Scientist: The target is phosphopantetheine adenylyltransferase: MRTAVYAGSFDPPTNGHLWMIEQGLKLFDRLHVAIGSNPSKSYTFDVDTRIAMLQQSLPSCERLTISHFDNRYLVDYAEEVGAHYILRGIRSPNDYEYERVMRHINGDMAPKVTTTFLMPPRDIAELSSSMIKGLTGPEGWQDTVCRYVPAPVMEQLQAHYSK

The starting design is a 68-residue minibinder: MIREVRLKLTADELDAAMYRLLEIDRENPGASIIAHVRPADDGPHDLNTVIVEPAEGGEPIQLWPDDQ

Predicted structure:
């Protein structure tokens, strides 16, 4: 049985995140989508809201678990849930430079955990959550942003930004 | 159509392969690439197994200029 963890802030979830989750369910027998929290960061949406957005954006699947962890190393969480794989997306050479260093560090900490890289289609995963939030606000932003996020996320963005 | 390639690569070869894959992805905007990277299962060398295939619905991909 191959179990993977796909970790991120998901603040908010994007269509790129959904694509990664879809692919993870094809590549692995079980997938843990894990919302990680960094105590030194502020987030736009609280954890329960981010969980709800993911749950409402994804079909029910017994092989998929959505959870959160805070103040822990990802590899410690992965070992706790019996996951020997970390799933990461690579969109650019800069992403790979960062992720290869993290793969090395994670491998030193937890030798039985390995990293799988995916390179998503550019039209699906072009924008990060930070870029999505940066597009929110100007007149007509709803028509622009709706192309990059699922409907439950769009609803939360509209509520958060007074629409 | 589908091109699953399995390679055993050193760390330097893995870096070169990943940068080449990123270049191919840029040159083929309708394609997506799955690269499953893990330590090789045996050997005295620290090798990496890389499995490369197009994502579902992707166009066929030429990984290397190996036709000549």
């Amino acid at each position: 049985m191959r179990t993977a963890v796909y970790a991120g802030s998901f603040d908010p979830p994007t269509n790129g995140h959904l694509w990664m989750i879809e692919q993870g369910l094809k590549l692995f027998d079980r997938l843990h989508v894990a919302i990680g929290s960094n105590p030194s960061k502020s987030y736009t949406f609280d954890v329960d809201t981010r969980i709800a957005m993911l749950q409402q954006s994804l079909p029910s699947c017994e092989r998929l678990t959505i959870s959160h962890f805070d103040n822990r190393y990802l590899v410690d969480y992965a070992e706790e849930v019996g996951a020997h794989y970390i799933l990461r997306g690579i969109r650019s050479p800069n992403d790979y430079e960062y992720e290869r260093v993290m793969r090395h560090i994670n491998g030193d900490m937890a030798p039985k955990v390995t990293t799988t890289f995916l390179m998503p289609p550019r039209d699906i995963a072009e924008l990060s959550s930070s870029m999505i939030k940066g597009l929110t606000g100007p007149e007509g932003w709803q028509d622009t942003v709706c192309r990059y996020v699922p409907a439950p996320v769009m609803e939360q963005l509209q509520a958060h930004y007074s629409k | 159509m589908i091109r699953e390639v399995r390679l055993k690569l050193t760390a330097d070869e893995l870096d070169a392969a990943m940068y080449r894959l990123l270049e191919i992805d840029r040159e083929n905007p309708g394609a997506s690439i799955i690269a499953h990277v893990r330590p090789a299962d045996d050997g005295p060398h620290d090798l990496n197994t890389v499995i490369v295939e197009p994502a579902e619905g992707g166009e066929p991909i030429q990984l290397w200029p190996d036709d000549q």

Where do they meet?

Colleague: The binder's first helix lies against target P93, Y96, E97, R100 and M119. Its second strand runs along the target strand around T116 and F117, pairing backbone to backbone. All structures and binding outcomes here are computed predictions, not laboratory measurements.

Scientist: Take L22Y, S32N and R38L together. In the binder, helix residue L22 contacts target I90, S92 and M119, while on the strand S32 meets target W19 and P121, and R38 meets target T114.

Colleague: Predicted binding is about the same, so the starting design stays. Y22 hydrogen-bonds to the backbone of target S92, N32 to target R122 and D123, and L38 rests on target T116. But the binder moves and its I33 leaves target M119, so gains and losses may cancel.

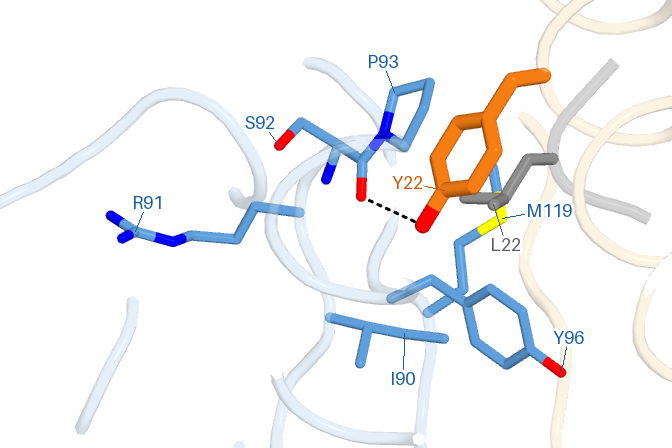
L22Y beside target S92, P93 and M119, with the old side chain gray, the new one orange and target residues blue. Only one of the repeated predictions is pictured each time, with dashes for its possible hydrogen bonds; the text goes by what most predictions agree on, which may be fewer bonds.

Scientist: What about L21I, A31G and A55K? Helix residue L21 touches target M119; in the loops, A31 grazes target P121 and A55 contacts target W19.

Colleague: That design is predicted to bind worse, with no reliable placement on the target. Branching in the helix, a looser loop or a long charged chain beside tryptophan could each be responsible.

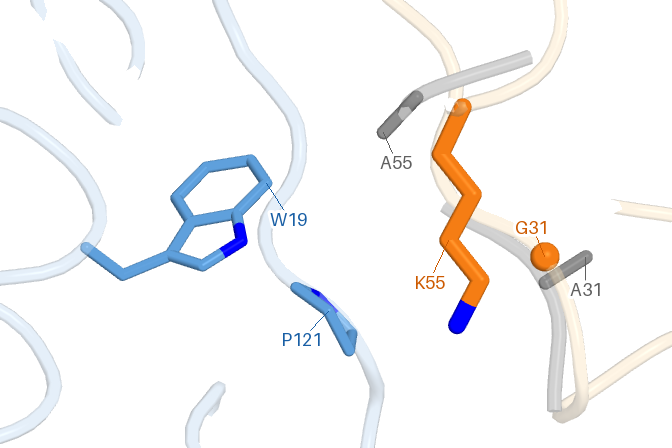
A55K and A31G with target W19 and P121.

Scientist: And E56D alone? That loop glutamate forms a salt bridge with target K26.

Colleague: The modelled interaction gets stronger, making this the best design so far. D56 keeps the bridge, and binder D15 and D25 gain contact with target Y96 and M119, respectively. A shorter acid may hold the same charge pair with less flexibility.

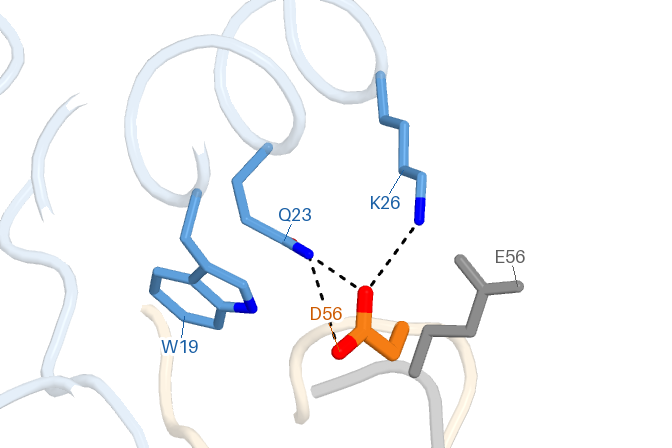
E56D with target W19, Q23 and K26.

Scientist: Building on that, Y19R? The helix tyrosine lies against target P93 and Y96 and hydrogen-bonds to target E97.

Colleague: It is expected to be a weaker binder, and its position becomes uncertain. Arginine could in principle pair with E97, but it probably cannot replace the ring's fit against proline and tyrosine.

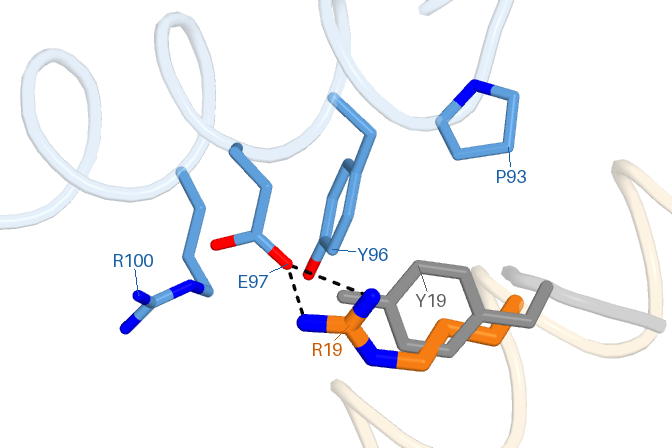
Y19R with target P93, Y96, E97 and R100.

Scientist: How about I33R with H36P, both in the strand? I33 has side-chain contact and a backbone hydrogen bond with target M119. H36 touches and hydrogen-bonds to target T116.

Colleague: Predicted binding is far worse, and no dependable complex emerges. Proline lacks a backbone NH and could disrupt the strand, while arginine puts charge beside methionine. Either might be enough.

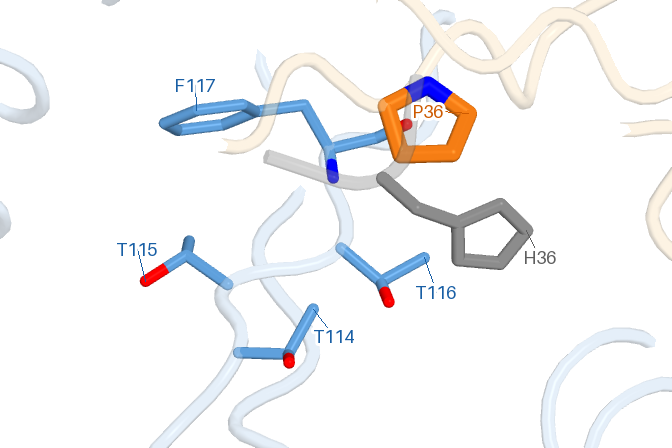
H36P, laid onto the earlier design's pose, with target T114 through F117.

Scientist: Suppose we make A11S and I34V. Helix residue A11 has no lasting contact, and strand residue I34 touches target L27.

Colleague: The design is predicted to bind better, and both swaps are carried forward. V34 still meets target L27, and S11 just brushes target H104. Valine suits strands and may fit more comfortably, but the contacts hardly explain the gain.

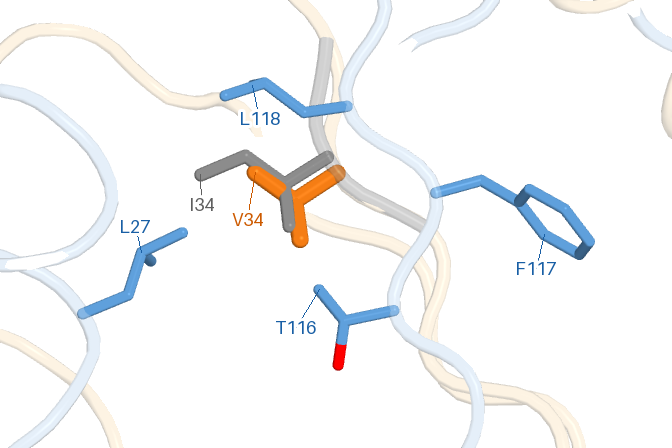
I34V with target L27, T116, F117 and L118.

Scientist: Then L21M and V34M? L21 sits against target M119, and V34 against target L27.

Colleague: The modelled interaction gets much weaker. M21 keeps its partner, but M34 meets target W19 instead, the binder settles differently, and its M18 loses target F117. A long, unbranched chain at 34 may pull the strand out of place, though neither swap is isolated.

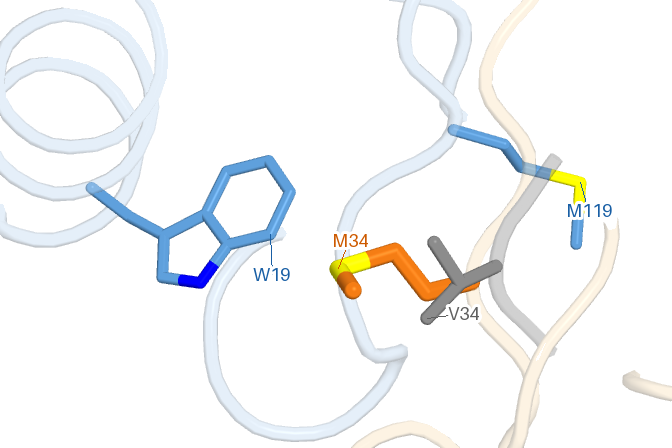
V34M with target W19 and M119, the old binder laid onto the new pose.

Scientist: What of Y19W, R38K and Q68N? Y19 contacts target P93, Y96 and E97, R38 touches target T114, and Q68, at the binder's tail, makes no regular contact.

Colleague: This one is predicted to bind worse. K38 keeps target T114 and N68 stays clear. W19 of the binder touches target P93 and E97 but lacks tyrosine's hydrogen bond and its contact with target Y96, which seems the likeliest cost.

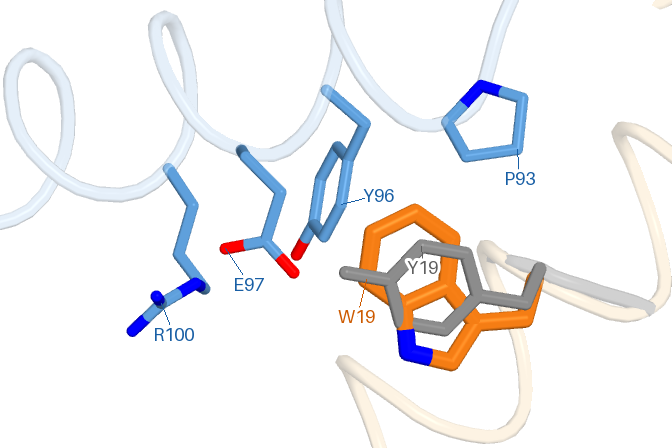
Y19W with target P93, Y96, E97 and R100.

Scientist: Consider D25H and R26Y in the helix. D25 touches target M119, and R26 has a backbone hydrogen bond with target R122.

Colleague: We get a stronger predicted binder, now the best design so far. H25 keeps target M119 and hydrogen-bonds to the backbone of target P120, while Y26 only skims target R122. The new bond might help, as might removing a positive charge near that arginine.

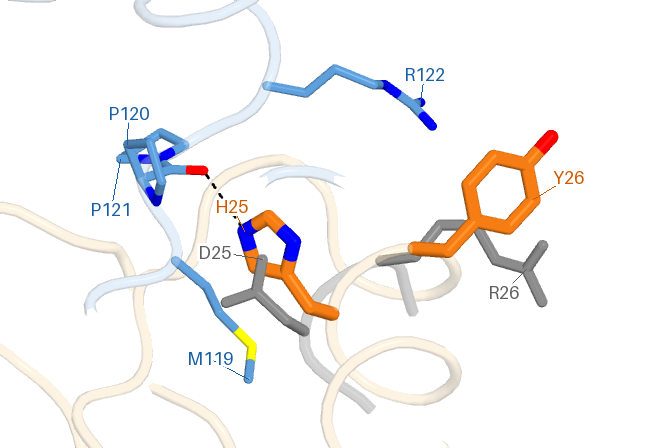
D25H and R26Y with target M119, P120, P121 and R122.

Scientist: And L22V, Y26R and V34I? L22 nestles among target I90, S92 and M119, Y26 skims target R122, and V34 meets target L27.

Colleague: The modelled interaction weakens greatly. I34 keeps target L27, and R26 has no stable partner. V22 touches target S92, P93 and M119 but no longer I90. Valine is short and less suited to helices, making it a suspect, although the other swaps also undo parts of earlier gains.

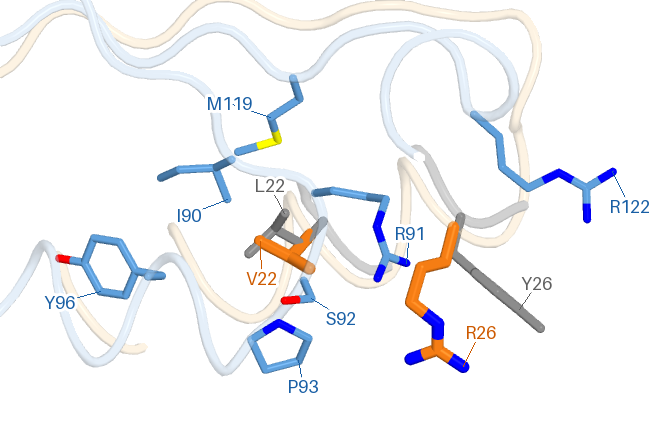
L22V and Y26R with target I90 through P93, Y96, M119 and R122.

Scientist: What happens with M18F and R38L? Helix residue M18 lies against target Y96 and F117, and R38 against target T114.

Colleague: It is expected to be a far weaker binder, without a trustworthy docking position. R38L appeared earlier in a design that held level, so suspicion falls on M18F. A rigid ring may not fit where methionine bends between aromatics.

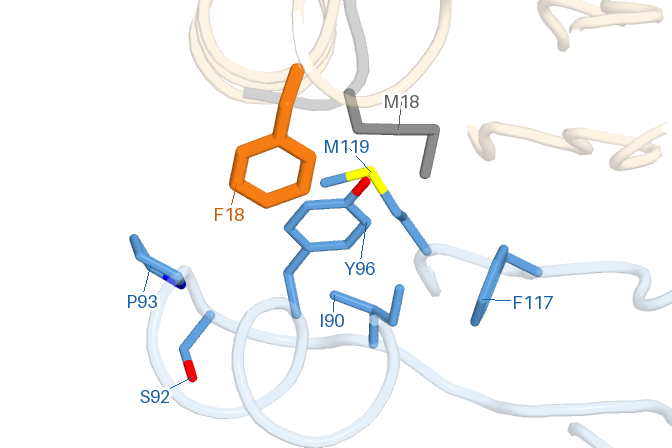
M18F with target I90, S92, P93, Y96, F117 and M119.

Scientist: How do D15E and D56S fare? Helix residue D15 touches and hydrogen-bonds to target Y96 and forms a salt bridge with target R100. D56 by now only brushes target Q23 and K26.

Colleague: They are predicted to bind far worse, leaving the binder's placement unresolved. Glutamate's extra length may spoil the geometry at 15, and serine removes a charge near target K26. The effects cannot be separated.

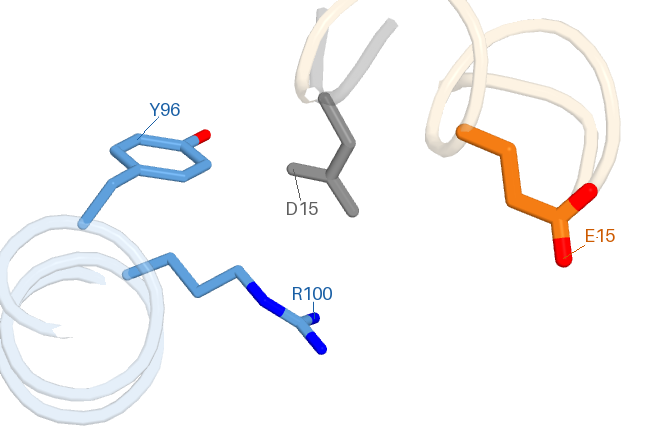
D15E, laid onto the earlier design's pose, with target Y96 and R100.

Scientist: What about A35L with D56N? Strand residue A35 pairs through its backbone with target F117, and D56 lightly touches target Q23 and K26.

Colleague: Again the modelled interaction is much weaker. Yet both positions keep those contacts, and others appear, including a salt bridge from binder D15 to target R103. The contacts don't explain it; crowding by leucine or the lost charge is possible.

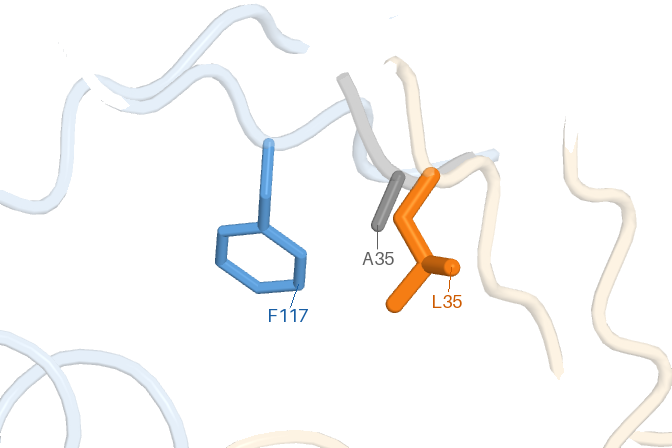
A35L with target F117.

Scientist: And T49I by itself? It sits in the third strand, with no consistent target contact.

Colleague: The design is predicted to bind worse. I49 doesn't engage the target either, but neighboring binder N48 loses its hydrogen bond to target R103, suggesting an indirect effect.

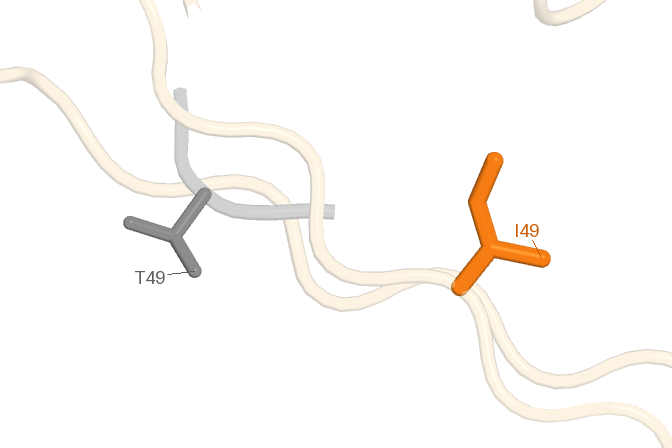
T49I, the old binder laid onto the new pose, with no target residue close enough to draw.

Scientist: Now combine H25D, S32N and T49I. H25 contacts target M119 and the P120 backbone, S32 touches target W19, P120 and P121, and T49 has no partner.

Colleague: The modelled interaction gets stronger, and all three swaps enter the best design so far. D25 keeps target M119, N32 grazes target Q23, and I49 remains unengaged. Binder L21 and P29 lose contacts, but binder L14 now meets target R103, and D15 forms a salt bridge with it. That end of the helix may be better seated, though a similar gain didn't rescue A35L with D56N.

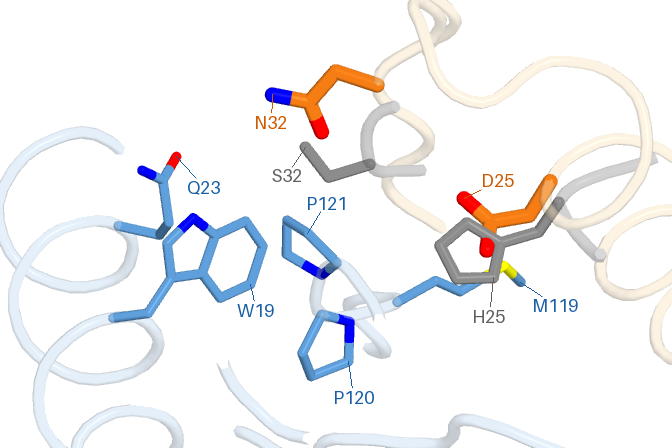
H25D and S32N with target W19, Q23, M119, P120 and P121.

Scientist: From there, S11E and M18S? S11 just reaches target R103, and M18 rests against target Y96 and F117.

Colleague: Expect a far weaker binder, with no well-defined bound position. Glutamate might suit the nearby arginine, but serine probably leaves a polar gap between the aromatics. With M18F, this hints that both size and shape matter at 18.

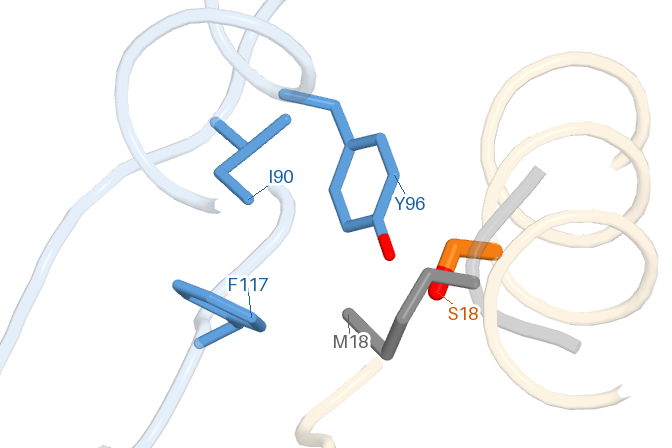
M18S with target I90, Y96 and F117.

Scientist: How about Y26R and N48H? Y26 lies against target R122, while N48, in the third strand, now has no regular partner.

Colleague: The modelled interaction is essentially unchanged, so neither is kept. Neither new residue holds on to the target. Tyrosine at 26 seems dispensable here, which points away from Y26R as the cause of the earlier large drop.

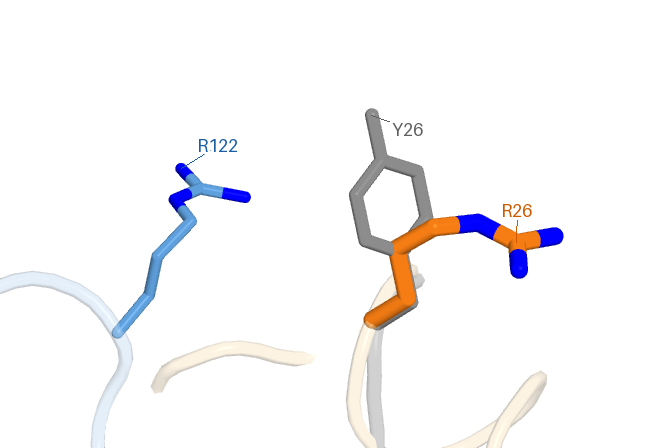
Y26R with target R122.

Scientist: And D15E with D41L? D15 hydrogen-bonds to target Y96, touches target Y96 and R100, and forms a salt bridge with target R103. Loop residue D41 grazes target G107.

Colleague: That pair is predicted to bind far worse. L41 brushes target D108. E15 pairs with target R100 but gives up Y96 and R103, and binder Y19 loses its hydrogen bond to target E97. The longer acid may disturb the helix's seating, although D41L could contribute.

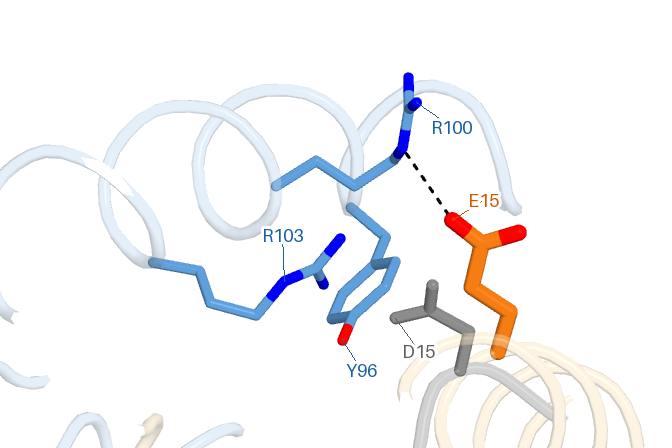
D15E with target Y96, R100 and R103.

Scientist: What about D15H, I33R and P39N? D15 engages target Y96, R100 and R103, I33 touches target M119, and loop residue P39 leans on target R103.

Colleague: The modelled interaction gets far weaker, and no convincing arrangement appears. Histidine removes the negative charge beside the arginines, R33 brings charge to a hydrophobic contact, and asparagine may loosen the loop. Any of these could matter.

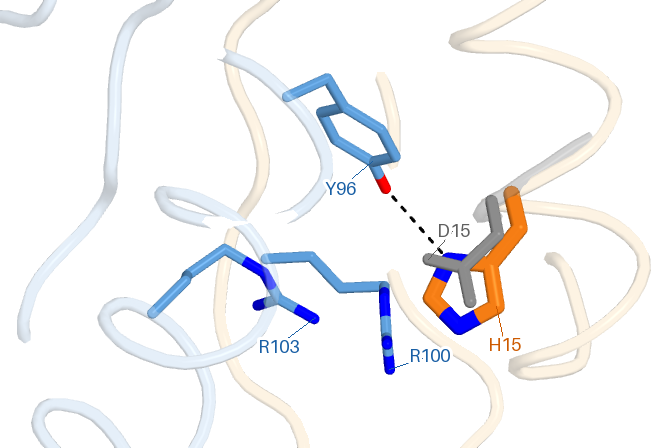
D15H with target Y96, R100 and R103.

Scientist: Which design comes out best overall?

Colleague: The one carrying A11S, R26Y, S32N, I34V, T49I and E56D. It is predicted to bind far better than the start, with a confidently modelled interface: MIREVRLKLTSDELDAAMYRLLEIDYENPGANIVAHVRPADDGPHDLNIVIVEPADGGEPIQLWPDDQ

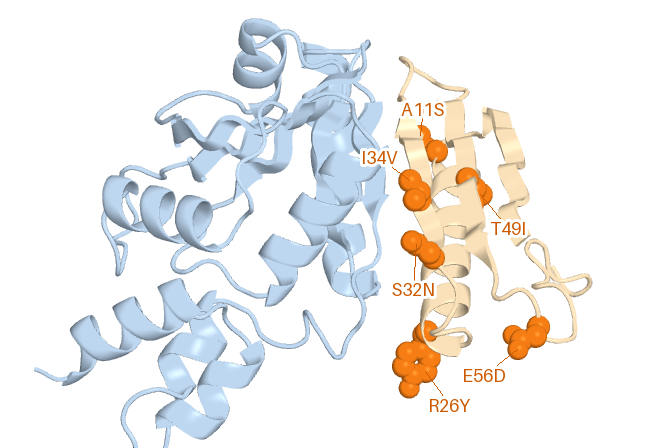
The whole final complex, target pale blue and binder pale orange, with side chains that differ from the start as orange spheres.

Scientist: So what does this target want from a binder?

Colleague: The predictions favor a helix and a strand working together. On the binder's helix, they favor aspartate at 15 for target Y96, R100 and R103, and flexible, hydrophobic methionine at 18 against target Y96 and F117. Tyrosine at 19 supplies a ring for target P93 and a hydrogen bond to target E97. Leucine at 22 reaches target I90 and M119, though tyrosine there was tolerated alongside other swaps.

On the strand, they favor hydrophobic I33 against target M119, compact V34 against target L118, and H36 bonding to target T116, with A35 and V37 pairing backbones with target F117 and T115. Aspartate is favored at loop position 56, although it ends up outside the main contacts.

They argue against replacing binder D15, M18 or Y19, shrinking L22, or putting arginine at 33, extra bulk at 34 or 35, or proline at 36. Most of those warnings come from combined swaps, so the evidence against Y19R is the cleanest.